Side-chain swaps in a nanobody against GreA

The target is transcription elongation factor GreA from Chloroflexota, possibly a single domain of it: MTTRLTQEGYDNLRAELDDLILVRRPEISIKLQETSEGKDFEDNPEMEAVRLEQSFVEGRIKELNAVLANAEIIKSKPQFSKVDLGATITVREEDGSTSQFLLVSPAEANPLIDKISYQSPFGKALLGKAVGDTVIVNAPDGDFRVEILKIE

The starting nanobody is: EVQLQASGGGLVQAGGSLRLSCAASGRTSSIVMMAWFRQAPGKEREFVTAIKVISGSTSYTDSVKGRFTISRDNAKNTVYLEMNSLKPEDTAVYYCATATKPNDYTRSRRSLYDYWGQGTQVTVSS

Here is the predicted structure of the unmutated complex.
Amino acid sequence: MTTRLTQEGYDNLRAELDDLILVRRPEISIKLQETSEGKDFEDNPEMEAVRLEQSFVEGRIKELNAVLANAEIIKSKPQFSKVDLGATITVREEDGSTSQFLLVSPAEANPLIDKISYQSPFGKALLGKAVGDTVIVNAPDGDFRVEILKIE
Amino acid sequence: EVQLQASGGGLVQAGGSLRLSCAASGRTSSIVMMAWFRQAPGKEREFVTAIKVISGSTSYTDSVKGRFTISRDNAKNTVYLEMNSLKPEDTAVYYCATATKPNDYTRSRRSLYDYWGQGTQVTVSS
């Protein structure tokens, strides 16, 4: 599977992967050793919590390895005529309010900081659209409409 | 649970200013977005402005842009709405609201917000 990434997106995911391998994985090994010290013959909920953390870290490592191994790095664009990966999109909602989003790869998505995946329902609906287009997004809690005001 | 206390409303002449505040208490670490809505007599509650907690990103409905500013205290779970150049059309009960679930759709839909304050009345006379 090919994942489209900007160069910046690739570099950020690479840095995350390196941190997981070089920092987080060794820390988990130390925590597992520490939670087994003074062990008894019964449940060890401290160790179980660390094993859950290990599962998250190893799962993310596997995901990032797959994404980075099959990455297609797209060339940066100084300007956008249509919504594409790496664009910052300003939209107007039905009530007249405006919001701004950066379109990113699925692995980079973080709605807390307005990074939307080009594979999400919202991202898919915006992709390929131009300034002035009205976009209808089919979301789980109901359809909504936005107008594209700016692409940069 | 999150509890919200809005304050700062009152009566003001057209062209005047008011500052609203909304203090959050309870399980505030889960709050990802804070917003102001308003409800004029005989109308539906409508979106005014929102701020995302982590990024500081803001959005405003068109009718208040350039006149209203949302801000958040760095050390507290308190948001402010600074309202300038008030018009009689701004007369409403102003409600603060919080969202505790991430979402990558929009900011203006009422269904995004799971906790609401009791509101504070703003009245703008001509």
């Amino acid at each position: 599977m090919t994942t489209r990434l900007t160069q910046e997106g690739y570099d950020n995911l690479r840095a995350e992967l390196d941190d997981l391998i070089l920092v987080r994985r060794p820390e988990i090994s130390i925590k597992l050793q520490e939670t087994s010290e003074g062990k008894d013959f019964e449940d060890n909920p401290e160790m179980e919590a660390v094993r859950l953390e290990q599962s998250f870290v190893e799962g993310r490592i596997k995901e990032l390895n797959a994404v980075l191994a099959n990455a297609e790095i797209i060339k940066s664009k100084p300007q956008f005529s249509k919504v594409d990966l790496g664009a910052t999109i300003t939209v107007r909602e039905e009530d007249g309010s405006t919001s701004q989003f950066l379109l990113v790869s699925p692995a980079e998505a973080n709605p807390l900081i307005d990074k939307i995946s080009y594979q999400s329902p919202f991202g898919k609906a915006l992709l390929g659209k131009a300034v002035g287009d009205t976009v209808i997004v089919n979301a789980p809690d109901g359809d909504f409409r936005v107008e594209i005001l700016k692409i940069e | 649970e999150v509890q919200l206390q809005a304050s700062g409303g009152g009566l003001v002449q057209a062209g005047g200013s008011l500052r609203l505040s909304c203090a959050a208490s309870g399980r505030t670490s889960s709050i990802v977005m804070m917003a102001w809505f308003r409800q004029a007599p005989g109308k539906e509650r409508e979106f005014v402005t929102a701020i995302k907690v982590i990024s500081g990103s803001t959005s405003y409905t068109d009718s208040v842009k350039g006149r209203f500013t949302i801000s958040r205290d760095n050390a507290k779970n308190t948001v402010y709405l600074e309202m300038n150049s008030l018009k009689p059309e701004d007369t409403a009960v102003y409600y603060c609201a919080t969202a505790t679930k991430p979402n990558d759709y929009t900011r203006s839909r009422r269904s995004l917000y799971d906790y609401w304050g009791q509101g504070t009345q703003v009245t703008v006379s001509s």

Numbering runs sequentially along each chain, not by an antibody scheme. The target site spans strands, loops and part of a helix, mixing acidic residues (Glu93, Asp95, Asp114, Asp141) with nonpolar ones (Pro111, Leu112, Ile113, Phe122, Phe144). The nanobody meets it mainly through CDR2 and CDR3. All structures and binding effects here are computed, and only experiments could confirm them. Each candidate is compared with the parent sequence, the best design so far.

What does S57G in CDR2 do? The candidate scores below the parent sequence. Binder Ser57 hydrogen-bonds to target Asp114, whereas the glycine variant cannot be placed confidently on the target. Losing the hydroxyl, or loosening the loop, may be responsible.

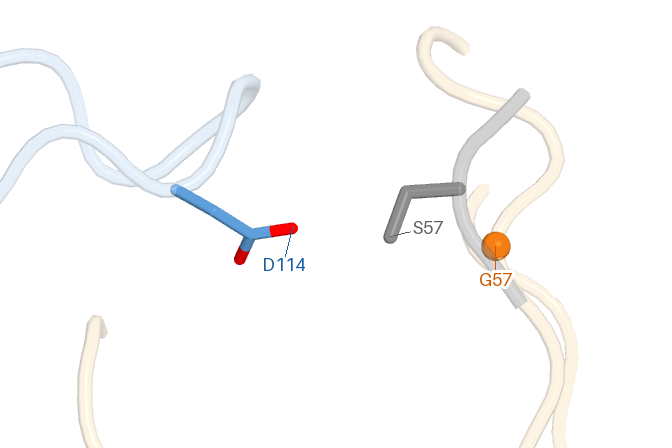
The S57G swap beside target Asp114, with the old side chain in gray, the new in orange and the target in blue. Each close-up shows one of several predicted models, with close polar atoms joined by dashes; the text counts only contacts that most of the models share.

How does P102W in CDR3 fare? Predicted binding is reduced. Binder Pro102 rests against target Pro111 and Leu112, and no reliable arrangement emerges with tryptophan. A compact ring that restrains the backbone probably suits this spot better than a bulky one.

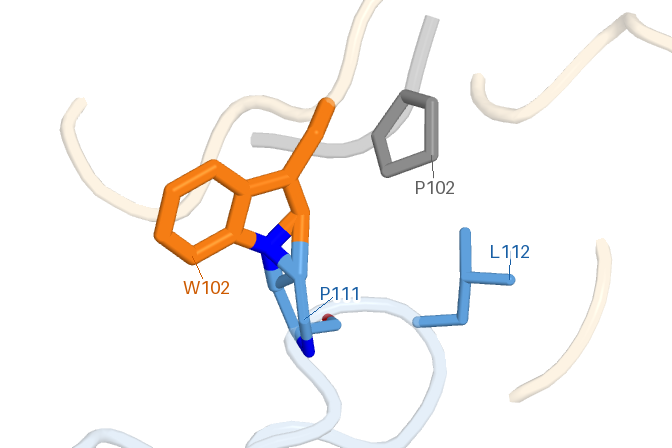
P102W with target Pro111 and Leu112.

What happens when CDR3 takes D104T and T106K together? The pair ranks lower. Binder Asp104 lies against target Ile116, and binder Thr106 against target Glu93 and Phe144. Lysine might seem a natural partner for the glutamate, but the new complex is too uncertain to show a pairing, and neither swap can be blamed alone.

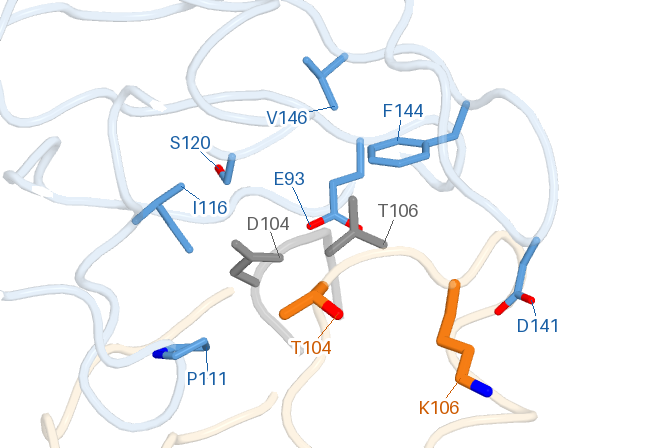
D104T and T106K among target residues including Glu93, Ile116 and Phe144.

What follows from S55A and S57H in CDR2? Predicted binding is improved, and this candidate becomes the parent sequence. Binder Ser55 only grazes the target, while Ala55 settles against target Ile113. Binder His57 keeps the hydrogen bond to target Asp114 and adds packing against it, and binder Ser59 gains a hydrogen bond to the backbone of target Thr98. Closer packing with the polar link preserved may explain the gain, though the swaps share the credit.

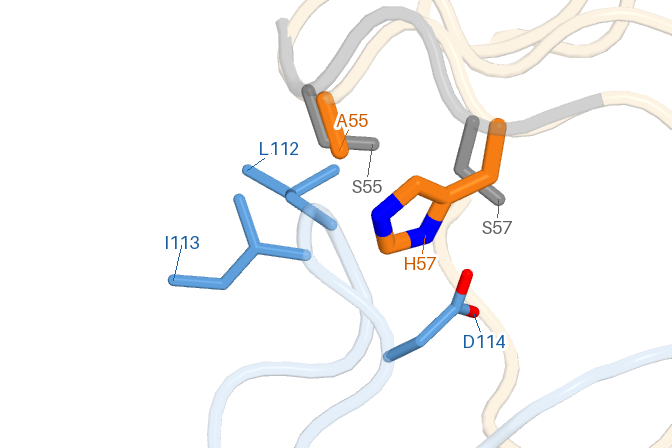
S55A and S57H with target Leu112, Ile113 and Asp114.

How do R107P and L112R, both in the binder's CDR3, compare? They score far below the parent sequence. Binder Arg107 forms a salt bridge with target Asp114, while binder Leu112 hardly reaches target Asp141. The variant has no dependable placement. Proline removes a charge and constrains the backbone, a plausible cost, but the second swap could also contribute.

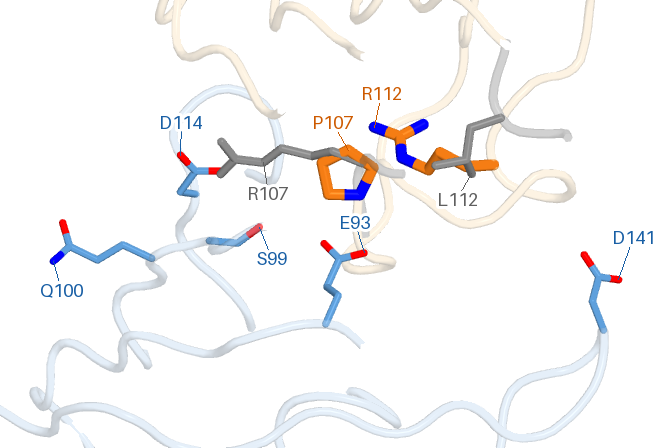
Binder swaps R107P and L112R near target Glu93, Asp114 and Asp141.

What is the effect of K52H in CDR2 with D104F in CDR3? The candidate underperforms greatly in silico. Binder Lys52 makes a salt bridge to target Asp114 and a hydrogen bond to the backbone of target Pro111. Shorter, mostly neutral histidine is unlikely to do both, and phenylalanine adds bulk near target Ile116. These remain guesses, since the new geometry is unresolved.

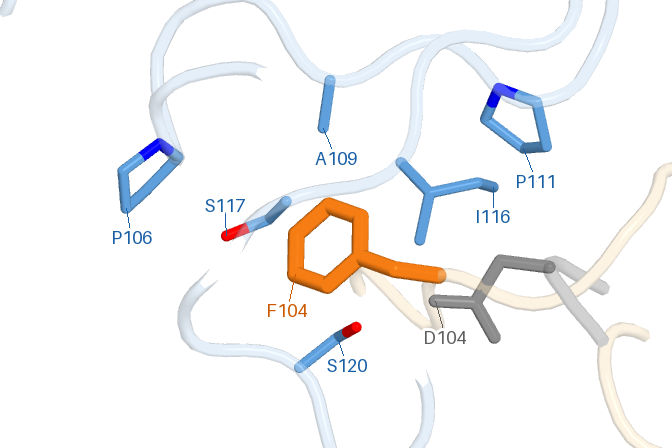
D104F amid target residues including Pro111, Ile116 and Ser120.

Where does R107S rank on its own? It ranks much lower, with no trustworthy model of the complex. Serine is probably too short to replace the arginine's link to target Asp114. This single swap shows that the prediction is sensitive to binder position 107.

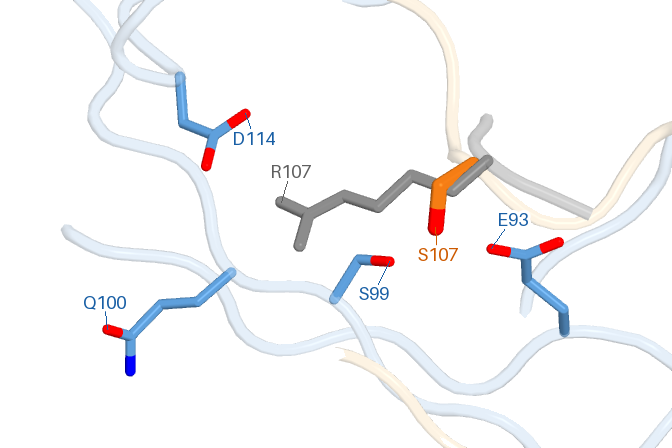
R107S with target Glu93, Ser99, Gln100 and Asp114.

What comes of S59G in CDR2? Predicted binding is sharply reduced. Binder Ser59 hydrogen-bonds to target Ser99 and the backbone of Thr98, and with glycine the nanobody finds no clear position. The small polar side chain may help fasten CDR2 to this target strand.

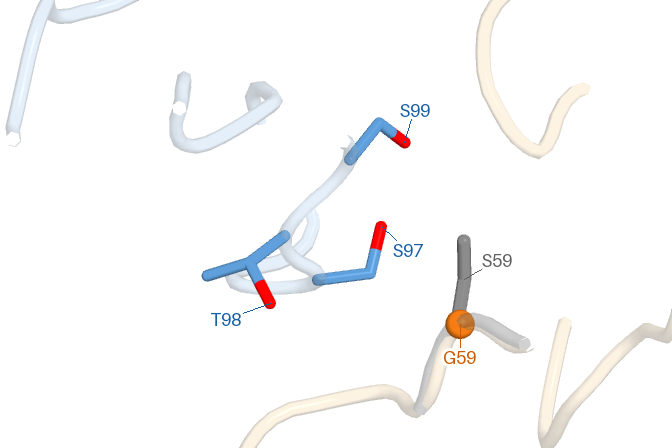
S59G laid onto the parent sequence's pose, with target Ser97, Thr98 and Ser99.

How does S59H perform alongside N103Y in CDR3? The combination is far inferior by the score, and its contacts cannot be read reliably. Binder Asn103 merely brushes target Pro111. Histidine may not fit where binder Ser59 makes its hydrogen bonds, which would agree with the glycine result, although the tyrosine's share is unknown.

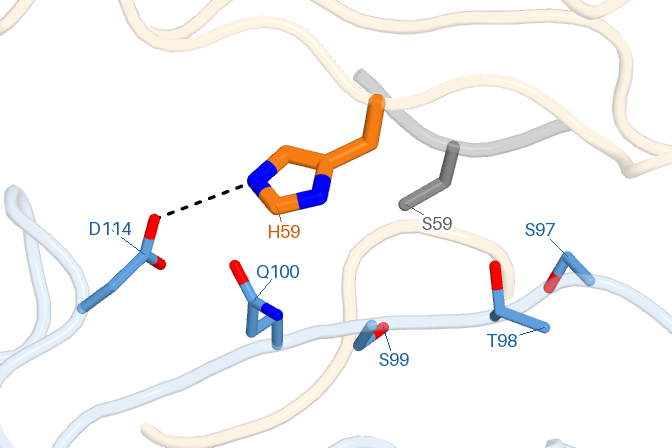
S59H near target Ser97, Thr98, Ser99 and Gln100.

What do R107L and S111Y in CDR3 bring? The candidate scores below the parent sequence. Binder Leu107 gives up the salt bridge to target Asp114 and only skims target Glu93 and Ser99. Binder Tyr111 trades serine's hydrogen bond to target Asp141 for packing against that residue and Pro140, and binder Arg109 loses its bond to the Asp141 backbone. New contacts with target Asp95 and Phe122 apparently do not repay these polar losses.

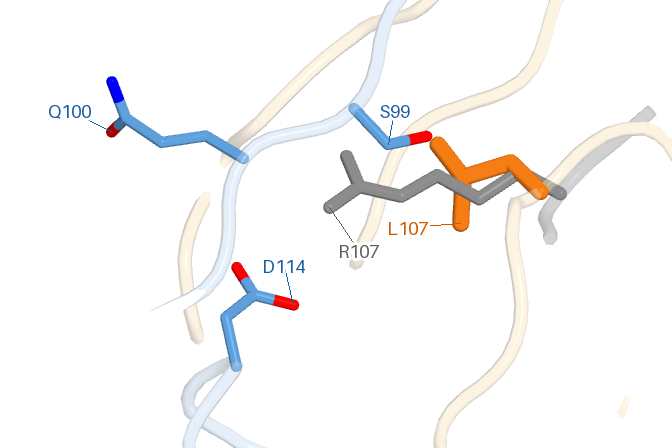
R107L with target Ser99, Gln100 and Asp114.

How does CDR3 respond to D104F with Y105V? This pair underperforms in silico. Binder Phe104 makes no lasting contact, whereas aspartate touches target Ile116. Binder Val105 still meets target Phe122 and Phe144 but lacks tyrosine's reach to Ala139 and Pro140. The salt bridge from binder Arg109 to target Asp141 also goes, suggesting a looser hold on that target loop.

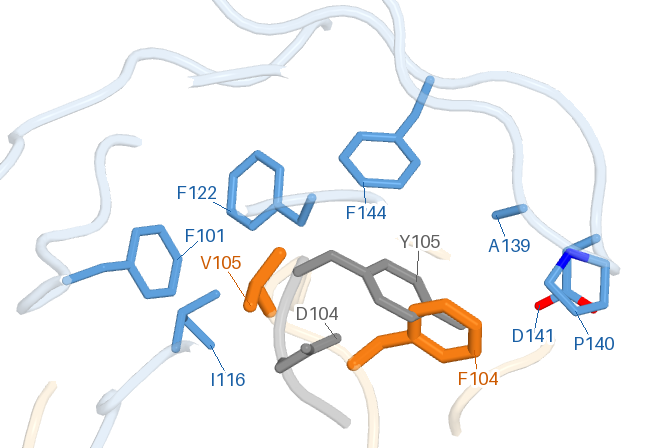
Y105V and D104F near target Ile116, Phe122, Pro140 and Phe144.

What about R107T alone? It is inferior by the score. The arginine that pairs with target Asp114 is gone, and no convincing complex appears. Like serine, threonine offers a hydroxyl on a side chain that is probably too short.

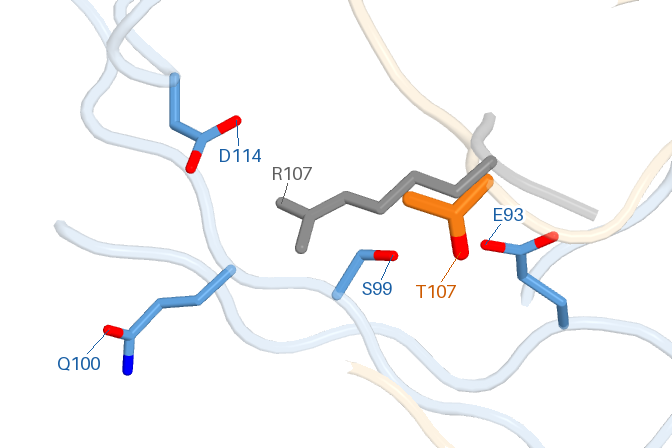
R107T with target Glu93, Ser99, Gln100 and Asp114.

And how does R107Y compare? It scores above the parent sequence and takes its place. Binder Tyr107 replaces the salt bridge with a hydrogen bond to target Asp114, lies against that residue and Ser99, and bonds through its backbone to target Glu93. Nearby, binder His57 shifts its packing from target Asp114 to Ile113. Positive charge thus seems dispensable at 107 if the side chain can reach the aspartate with a hydrogen-bond donor and pack along the way.

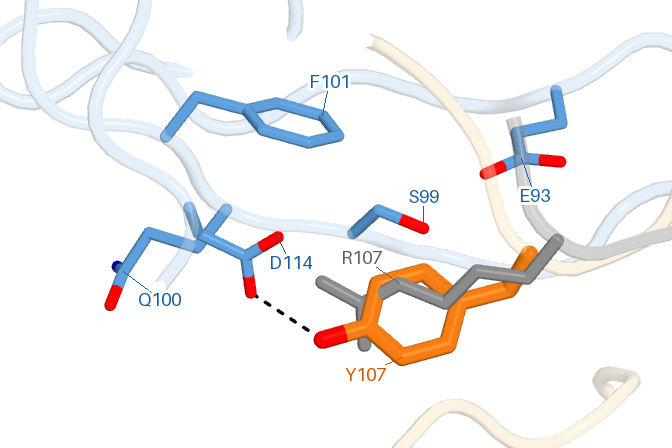
R107Y with target Glu93, Ser99, Phe101 and Asp114.

What results from H57V in CDR2 and T106Y in CDR3? Predicted binding is greatly reduced, and the nanobody's position becomes uncertain. Valine cannot make histidine's hydrogen bond to target Asp114, and tyrosine may crowd the space threonine occupies by target Glu93 and Phe144. Either could account for the drop.

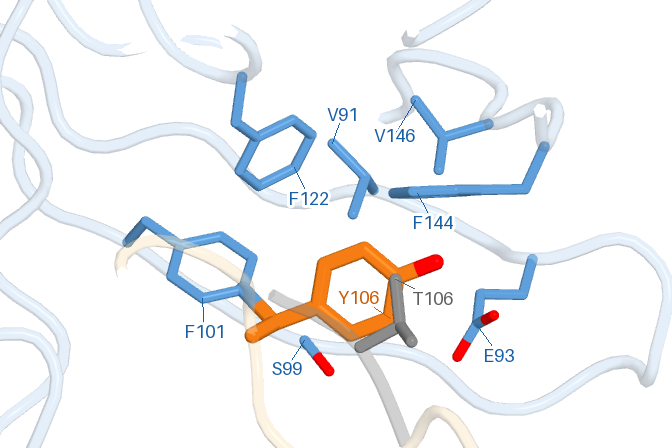
T106Y among target residues including Glu93, Phe122 and Phe144.

Where do N103F and Y107W leave the design? It ranks far lower, with no well-defined complex. Tryptophan is aromatic but bulkier than tyrosine and holds its donor elsewhere, so it may miss target Asp114. Replacing binder Asn103 could matter too, although its faint contact with target Pro111 would not explain why.

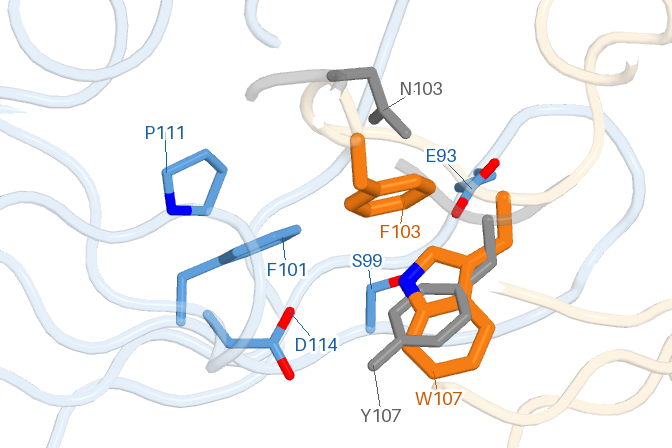
Y107W and N103F near target Glu93, Ser99, Pro111 and Asp114.

What do D104G and T106S do in CDR3? The candidate outperforms the parent sequence in silico, and both swaps are kept. Binder Asp104, now resting on target Pro111, gives way to a glycine with only glancing contacts. Binder Ser106 stays against target Phe144 and hydrogen-bonds to Glu93, where threonine only packs. New hydrogen bonds also join binder Tyr105 to target Asp141 and binder Ser108 to target Ser97. Smaller residues may let the loop seat better, but neither swap is tested alone.

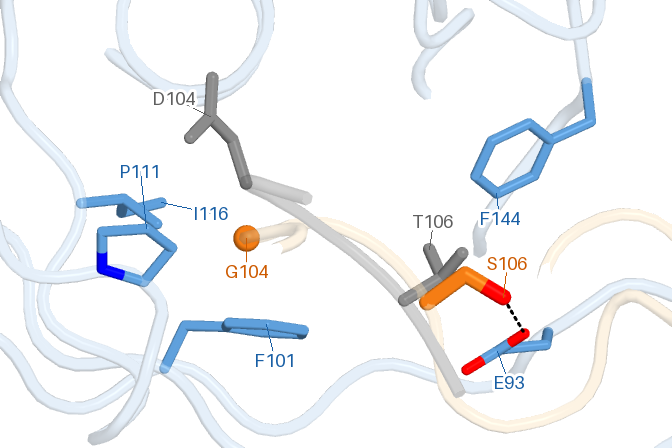
T106S and D104G with target Glu93, Pro111, Ile116 and Phe144.

This candidate is the best overall, carrying S55A, S57H, D104G, T106S and R107Y. It ranks far above the start, and its predicted interface is moderately confident. Its sequence is: EVQLQASGGGLVQAGGSLRLSCAASGRTSSIVMMAWFRQAPGKEREFVTAIKVIAGHTSYTDSVKGRFTISRDNAKNTVYLEMNSLKPEDTAVYYCATATKPNGYSYSRRSLYDYWGQGTQVTVSS

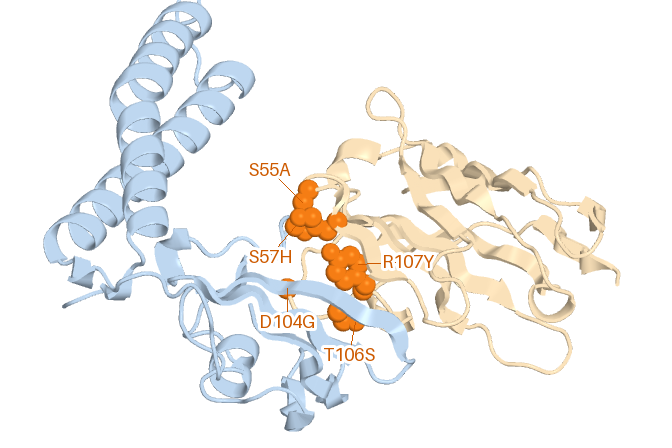
The whole final complex, with the target in pale blue, the binder in pale orange and side chains that differ from the start as orange spheres.

The predictions favor a binder that supplies this target's acidic residues with well-placed hydrogen-bond donors. Binder Lys52, His57 and Tyr107 surround target Asp114, binder Ser106 and Ser108 engage target Glu93, and binder Arg109 and Ser111 meet target Asp141. Binder Ser59 adds a small polar link to the backbone of target Thr98. Packing completes the interface, with binder Ala55 on target Ile113, binder Pro102 on target Pro111 and Leu112, and the aromatic binder Tyr105 spanning target Phe122, Ala139, Pro140 and Phe144.

The predictions argue against glycine at binder positions 57 and 59, tryptophan at 102, and short side chains at 107. Less firmly, because the evidence comes from paired swaps, they favor small residues at 104 and 106 and discourage replacing Lys52, shrinking Tyr105, or putting aromatic bulk at 103, 104 or 106.